Side-chain swaps in a minibinder against a pentapeptide repeat protein

How can a small helical protein grip a surface made of loops, where exposed aromatic and aliphatic side chains lie among polar and charged ones? It has to cover the greasy groups while compensating the polar ones for any water they lose. That is the problem posed by this site on a pentapeptide repeat family protein from Cyanophyceae.

The target, possibly one domain of the full protein: MPRVTTAEELLAEYAAGERNFQESNLVGVDLVRATLQGANLRGANLSFGKLSGINLQEADLRGADLSSANLMGANLRGANLWEANLIGADLSFADLREANLHGAYLWEAKLTRAQLQGSDLSGAKIGGAVLTGADLSGAILPDGTVQPWAAPSASKAE

The starting minibinder, 63 residues long: GIDFKRKLSEGEVEKYFKEFLKKVTDEHFEKYKKKRVELIKKYKDLHEVRVAILRAMYDILKE

Here is the predicted structure of the unmutated complex.
Amino acid sequence: MPRVTTAEELLAEYAAGERNFQESNLVGVDLVRATLQGANLRGANLSFGKLSGINLQEADLRGADLSSANLMGANLRGANLWEANLIGADLSFADLREANLHGAYLWEAKLTRAQLQGSDLSGAKIGGAVLTGADLSGAILPDGTVQPWAAPSASKAE
Amino acid sequence: GIDFKRKLSEGEVEKYFKEFLKKVTDEHFEKYKKKRVELIKKYKDLHEVRVAILRAMYDILKE
């Protein structure tokens, strides 16, 4: 399994067709607006990463450490974040539609205006998380219940 | 117990974080969250920050 330690190394390998970066040590890495869709980053350490705008669509991030990472506006649609460490991560405006967040550690995470439609948050730890403006339609909530799609507002029907 | 006066490797820190996170509850985190923020600001070296945060988590779990 390749283990990369720098953004330059990671992106060169990805461009060459490599997808397996599990357990890579990428603490504090700068991957702003990088393209890593479908990458296997299982167990990787991305803590304190500068990851705004990163494309991690359908990436495997199971057990990854993303604590204190800047993930503002990241594309995490369909990503597998099962039991990922997202403590204090900034996921504001991130696309998390259909992401697997089962058991993820989201304490103090910022999810302001995040798109969480259809995501699985069952068992997630969300104490202190900021969910202002987040769209949880169709999500499985931390307690395992399902948020209805687009809860209607009858008072807005004119 | 973990000897935090010894220099922990990055791999050891990662292993202990994963082990400890499975044991941390909301109640533990409430005691720890302000300390975590302080430690992130205190250290410039990211390995030192991660070790300090790990130690704080370990101390909470001993209670």

All structures and binding effects here are computational predictions, and none was measured in an experiment. Each variant is compared with the parent, meaning the best design so far, and every swap is made in the binder.

Variant 1 combines p.Thr25Met, in a loop, with p.Ile53Trp, in helix 3. Thr25 grazes target Trp107, and Ile53 grazes target Phe48. Keep or toss?

Result: Toss; predicted binding worsens greatly, and the binder cannot be placed reliably on the target. Added bulk may be responsible, but the effects of the two swaps cannot be separated.

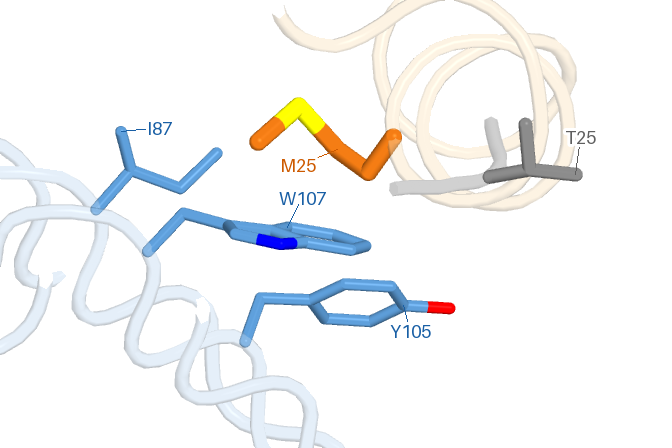
The p.Thr25Met swap, with the old side chain gray, the new one orange, and target Ile87, Tyr105 and Trp107 blue. In every panel, a dashed line is a polar contact in that particular model; the text counts only contacts that most of the models share.

Variant 2 is p.Arg50Tyr, in helix 3. Arg50 rests against target Val27, hydrogen-bonds to Ser47 and forms a salt bridge with Asp65. Would binding be weaker than the parent's, or stronger?

Result: Much weaker, by prediction, with no dependable model of the complex. Tyrosine lacks arginine's positive charge and flexible reach, so it probably cannot serve the same partners.

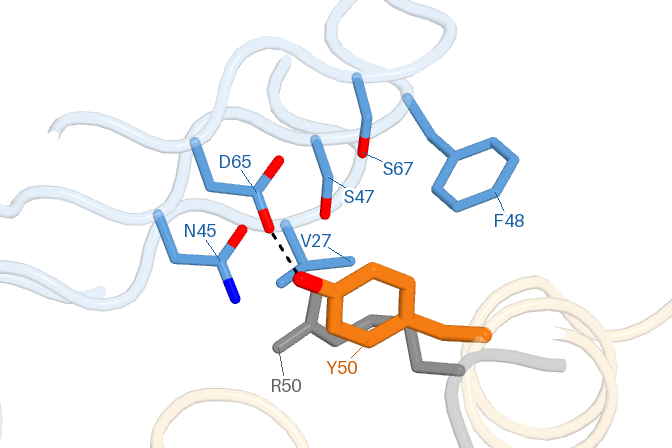
The p.Arg50Tyr swap near target Val27, Ser47, Phe48 and Asp65.

Variant 3, p.Asp26Lys, replaces a loop aspartate that hydrogen-bonds to target Trp107. Does it disrupt association?

Result: Yes, predicted association is severely disrupted, and the binder's position becomes uncertain. Aspartate can accept a hydrogen bond from tryptophan's ring NH, whereas a lysine side chain cannot, which may explain the loss.

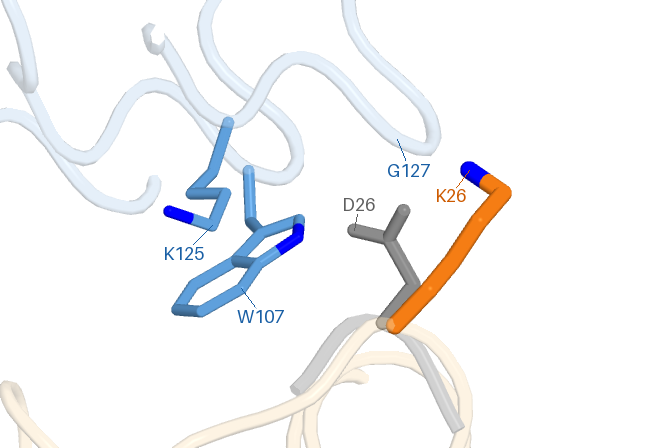
The p.Asp26Lys swap overlaid on the parent's pose, with target Trp107, Lys125 and Gly127.

Variant 4 is p.Val37Lys, in helix 2, where the valine makes no lasting contact with the target. For binding, is this one to keep or toss?

Result: Keep; predicted binding improves, and this becomes the parent. Lys37 forms a salt bridge with target Glu108, and binder Lys18 gains a hydrogen bond to the backbone of target Gly43. The likely benefit is a long, positive side chain reaching an acid that valine could not engage.

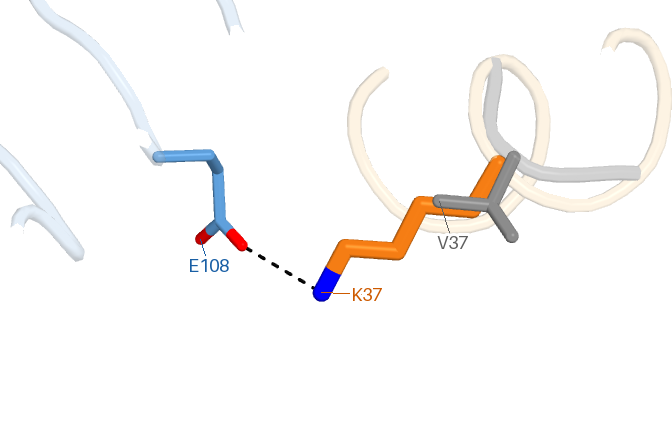
The p.Val37Lys swap with target Glu108.

Variant 5, p.Val24Phe, changes a loop valine lying against target Trp107. Should we expect weaker binding, or stronger?

Result: Probably neither; the predictions are roughly equal, and the parent stays. Phe24 also lies against Trp107, so the larger ring seems to add little.

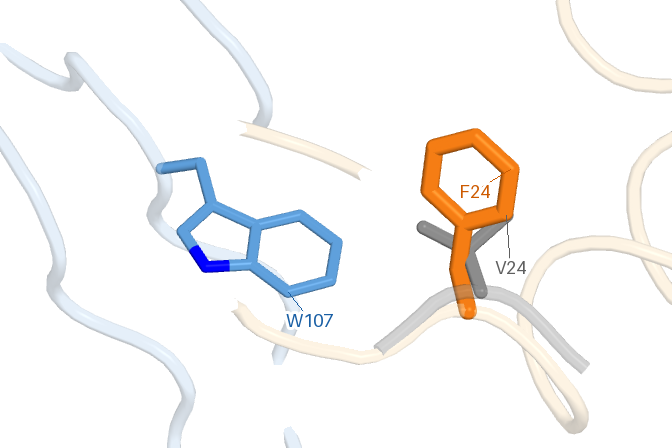
The p.Val24Phe swap with target Trp107.

Variant 6 pairs p.Gly11Glu with p.Phe17Met in helix 1. Neither original residue touches the target consistently. Does the pair disrupt association?

Result: No, modelled association is promoted, and both swaps are carried forward. Neither new residue holds a steady target contact in this model, so contacts do not explain the gain. Glutamate favors a helix more than glycine does, but neither swap can be credited alone.

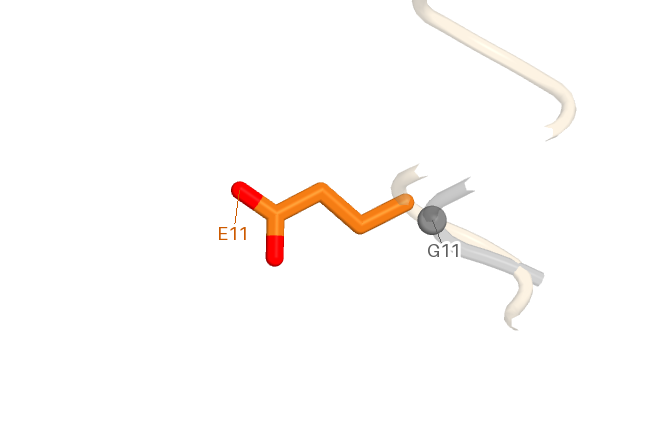
The p.Gly11Glu swap, with no target residue near enough to draw.

Variant 7 joins p.Leu21Pro, in helix 1, with p.Arg50Asp, in helix 3. In this parent, Leu21 sits against target Asn85 and Tyr105, and Arg50 against target Val27. Keep the pair or toss it?

Result: Toss; computed binding is far worse, with no trustworthy placement of the binder. Proline may distort the helix, and aspartate may be repelled by target Asp65; either or both could be responsible.

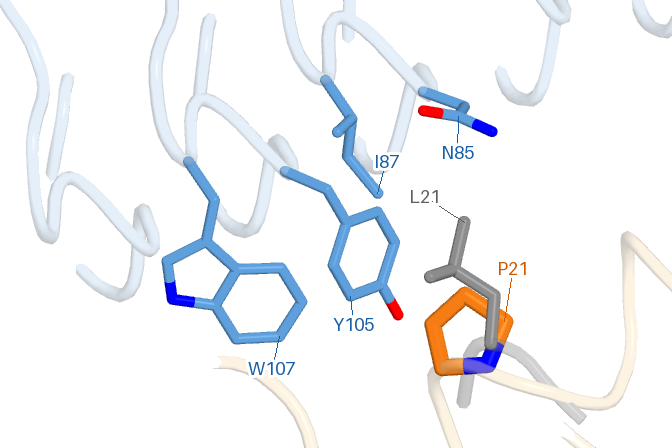
The p.Leu21Pro swap overlaid on the parent's pose, with target Asn85, Ile87, Tyr105 and Trp107.

Variant 8 is p.Leu46Gln, in helix 3, where leucine nestles against target Val27 and Phe48. Would it bind more weakly than the parent, or more strongly?

Result: More weakly, the prediction says. Gln46 touches the same residues, but its polar amide is presumably a poorer match for their nonpolar surfaces.

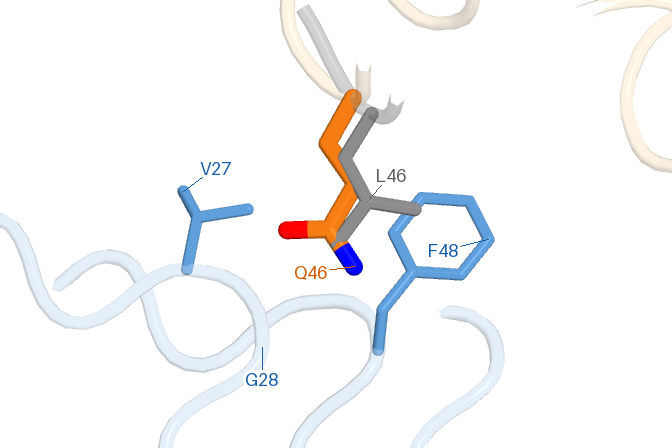
The p.Leu46Gln swap with target Val27, Gly28 and Phe48.

Variant 9, p.Phe29Ile, replaces a helix 2 ring that contacts target Ile87, Trp107 and Glu108. Is association disrupted?

Result: Yes, and heavily, in the model. Of those partners, Ile29 retains only Trp107, although binder Lys33 now packs against target Glu108. The shorter, branched side chain apparently cannot span the patch that the ring covers.

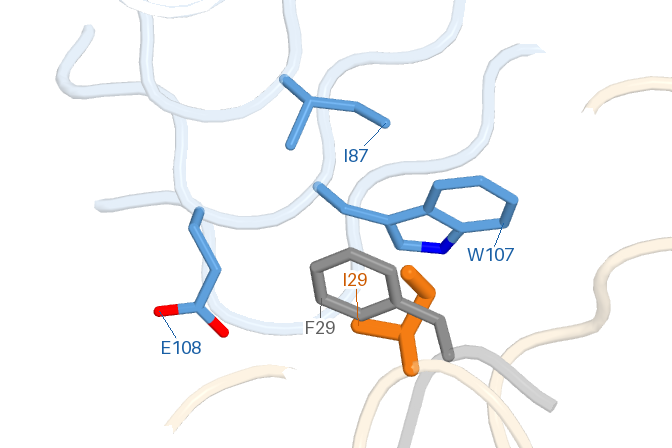
The p.Phe29Ile swap with target Ile87, Trp107 and Glu108.

Variant 10 is p.Thr25Leu, at the loop threonine that brushes target Trp107. Keep or toss, as far as binding goes?

Result: Toss; predicted binding falls sharply, and no reliable complex emerges. Such a slight contact hardly explains this. Threonine may instead help shape the loop that carries binder Val24 and Asp26, which would also fit variant 1.

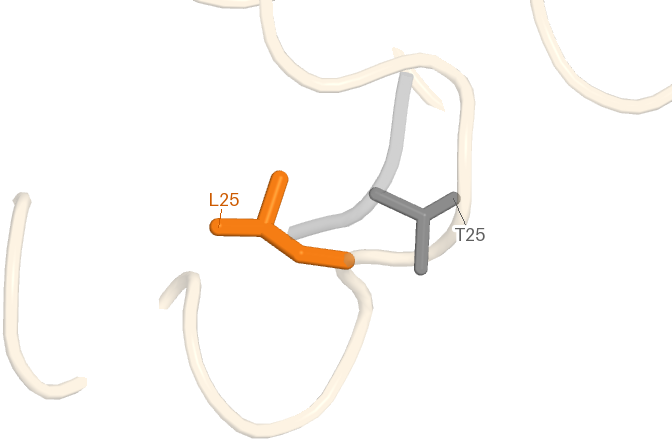
The p.Thr25Leu swap overlaid on the parent's pose, with no target residue near enough to draw.

Variant 11, p.Ile40Leu, changes a helix 2 residue that leans on target Phe48. Is the expected binding weaker or stronger?

Result: Neither; it is computed to be about equal, so Ile40 stays. Leu40 still meets Phe48, suggesting that either isomer can cover the ring. Binder Glu14 gains packing against target Asn45, and binder Leu21 a backbone hydrogen bond to target Tyr105, without evident benefit.

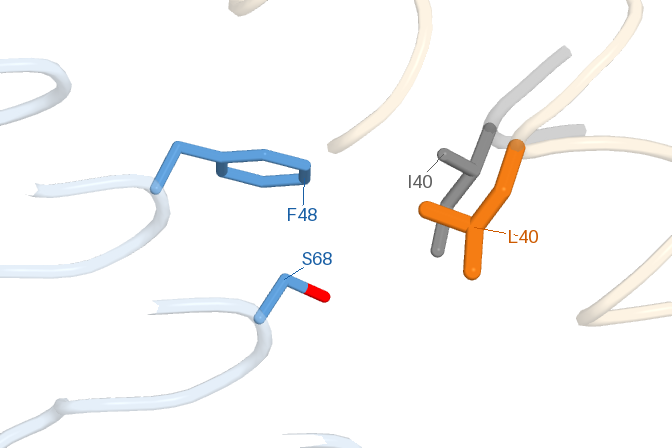
The p.Ile40Leu swap with target Phe48 and Ser68.

Variant 12 is p.Glu14Ser, in helix 1. Glu14 hydrogen-bonds to target Asn45 in the starting design but only skims it in the current parent. Does the swap disrupt association?

Result: No, predicted association improves, making this the new parent. Ser14 also just skims Asn45, while binder Glu10 trades its hydrogen bond to target Asn25 for packing. These contacts offer no clear explanation, though shedding a poorly paired charge might help.

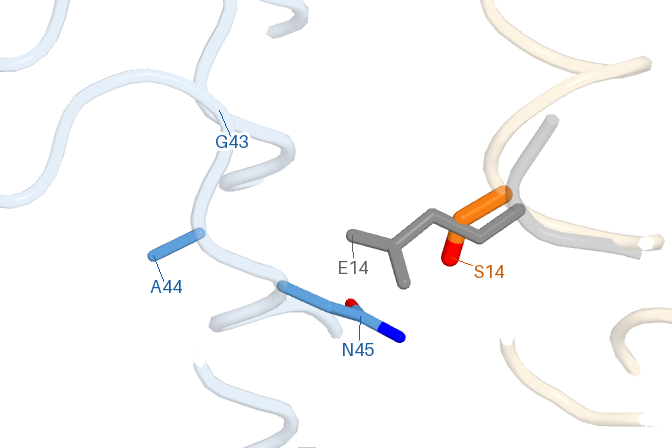
The p.Glu14Ser swap with target Gly43, Ala44 and Asn45.

Variant 13 combines p.Glu10Met, in helix 1, with p.Arg36Val, in helix 2. Glu10 rests on target Asn25. Arg36 hydrogen-bonds to target Ser68 and the backbone of Ile87, and also packs against Ile87. Keep or toss?

Result: Toss; modelled binding is much worse, and the binder has no well-defined position. Valine cannot make arginine's side-chain hydrogen bonds, a plausible cause, but Met10 may contribute too.

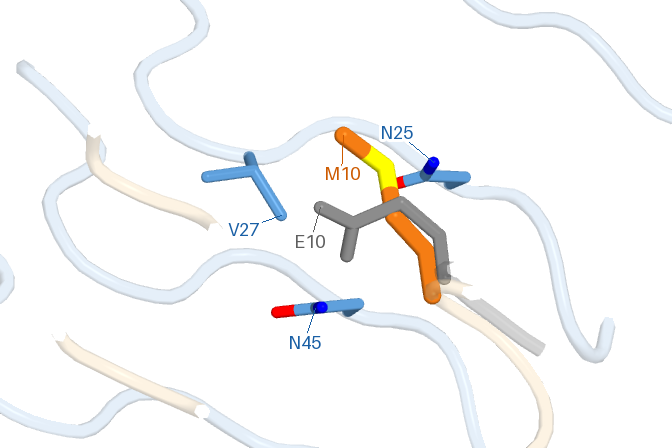
The p.Glu10Met swap with target Asn25, Val27 and Asn45.

Variant 14 is p.Met17Lys, in helix 1, where methionine now lightly touches target Asp65 and Asn85. Would binding weaken or strengthen?

Result: It is predicted to weaken, even though Lys17 forms a salt bridge with target Asp65 and a hydrogen bond to Ser67. Binder Ser14 also gains a hydrogen bond to target Asn45, while binder Glu10 loses its packing on target Asn25. The new bonds may not repay the cost of stripping water from lysine's charge.

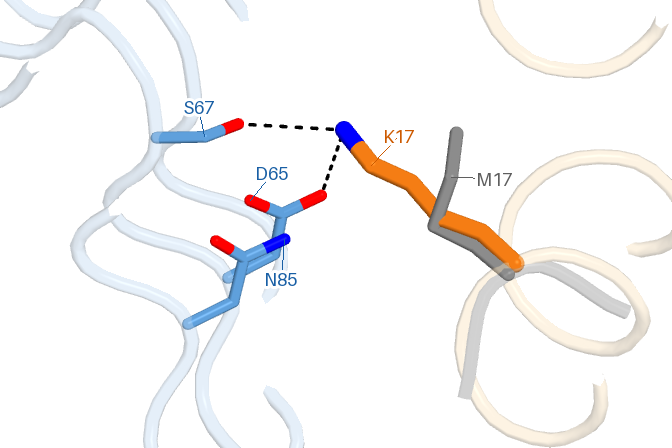
The p.Met17Lys swap with target Asp65, Ser67 and Asn85.

Variant 15, p.Leu21Trp, replaces the helix 1 leucine seated on target Asn85 and Tyr105. Does it disrupt the binder's association with the target?

Result: Yes, computed association suffers greatly. Trp21 keeps both partners and adds target Asp65. Binder Ser14 gains a hydrogen bond to target Asn45, and binder Glu10 switches from packing to hydrogen bonding with target Asn25. The bulky ring may shift the helix or shield the acid from water.

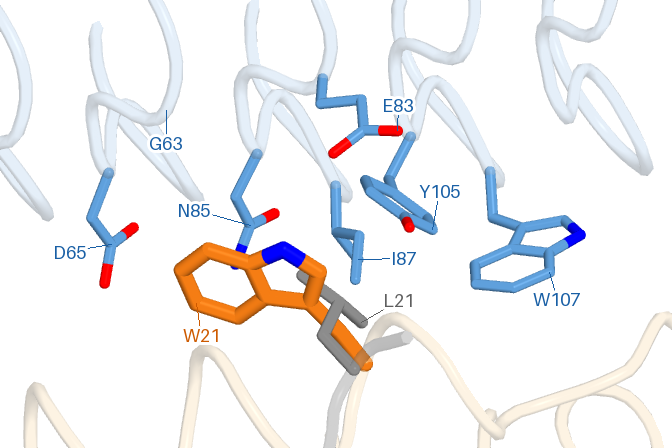
The p.Leu21Trp swap among target residues including Asp65, Asn85 and Tyr105.

Variant 16 is p.Lys33Asn, in helix 2, where lysine forms a salt bridge with target Glu108. Is it one to keep or to toss?

Result: Either; predicted binding is essentially unchanged, and the parent retains Lys33. Asn33 hydrogen-bonds to Glu108 and packs against it, while binder Arg36 loses its hydrogen bond to target Ser68. A neutral partner may suffice because binder Lys37 still supplies positive charge nearby.

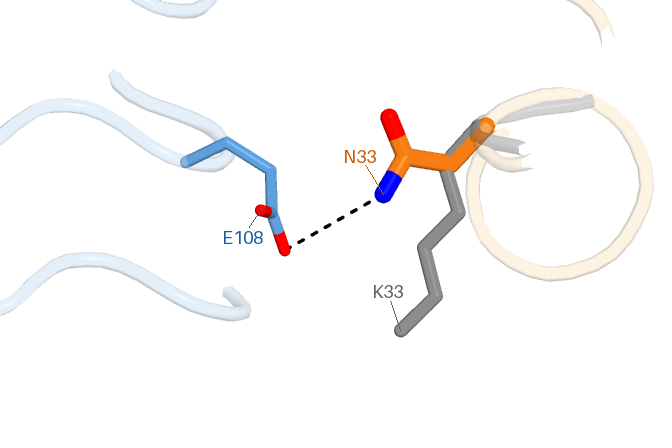
The p.Lys33Asn swap with target Glu108.

Variant 17, p.Leu21Ile, again changes the leucine that meets target Asn85 and Tyr105. Weaker than the parent, or stronger?

Result: Probably neither; modelled binding is about the same, and Leu21 stays. Ile21 holds both contacts and also reaches target Ile87. Taken with the proline and tryptophan variants, this suggests that a medium-sized aliphatic residue compatible with a helix suits the position.

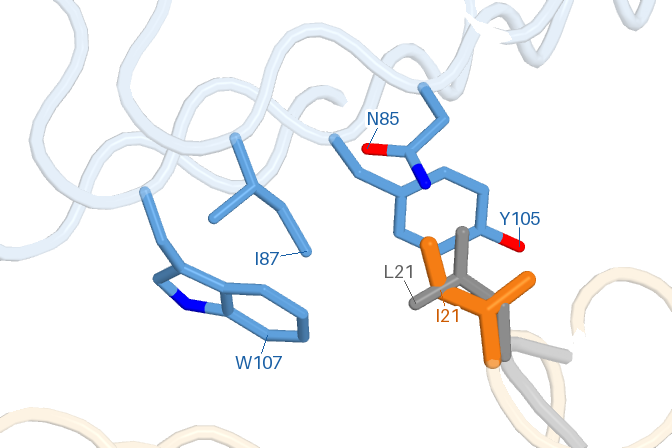
The p.Leu21Ile swap with target Asn85, Ile87, Tyr105 and Trp107.

Variant 18 pairs p.Glu10Gln, in helix 1, with p.Arg36Tyr, in helix 2. Glu10 lies against target Asn25, while Arg36 lies against target Ile87 and hydrogen-bonds to its backbone and to Ser68. Do these swaps disrupt association?

Result: Yes, predicted association is far poorer. Yet Tyr36 reproduces arginine's contacts, and Gln10 keeps the packing on target Asn25 and adds a hydrogen bond, so the contacts leave the loss unexplained. Arginine's charge or flexibility may matter, but neither position is ever changed alone.

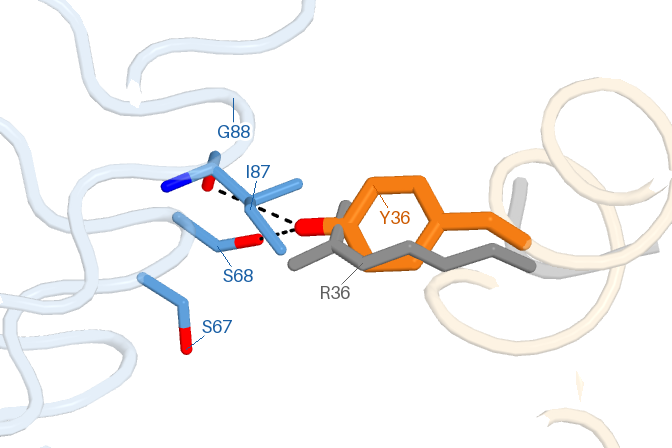
The p.Arg36Tyr swap with target Ser67, Ser68, Ile87 and Gly88.

The best design overall is variant 12, which carries p.Gly11Glu, p.Glu14Ser, p.Phe17Met and p.Val37Lys. It is predicted to bind far better than the starting design, and its interface is modelled with confidence.

Its sequence: GIDFKRKLSEEEVSKYMKEFLKKVTDEHFEKYKKKRKELIKKYKDLHEVRVAILRAMYDILKE

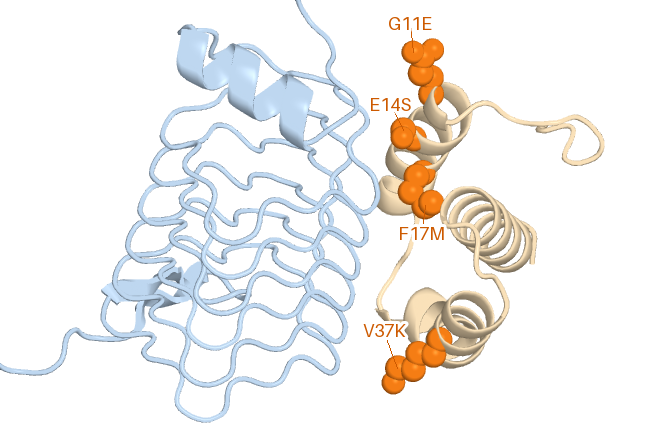
The final complex, with the target pale blue, the binder pale orange and side chains that differ from the start as orange spheres.

What does this target want from a binder? The predictions favor well-fitted nonpolar cover for its exposed hydrophobic groups. Binder Phe29 spans target Ile87, Trp107 and Glu108, where isoleucine falls short. Binder Ile40, Leu46 and Val49 cover target Phe48, with leucine also acceptable at 40. Binder position 21 suits leucine or isoleucine against target Asn85 and Tyr105, and position 24 accepts valine or phenylalanine against target Trp107.

Around these patches, the predictions favor complementary polar groups: binder Asp26 for target Trp107, Arg50 for target Ser47 and Asp65, and Lys37, alongside lysine or asparagine at 33, for target Glu108. Binder Arg36 seems worth keeping for target Ser68 and Ile87, though that evidence comes from paired swaps. In helix 1, serine is preferred to glutamate at 14, and the final model pairs binder Glu11 with target Arg3 and binder Lys18 with target Glu23.

In the binder, the predictions argue against tryptophan at 21, a larger nonpolar residue at 25, lysine at 17 or 26, glutamine at 46 and the loss of arginine at 50. Extra contacts alone do not ensure better predicted binding; the size and polarity of each side chain also have to suit its surroundings.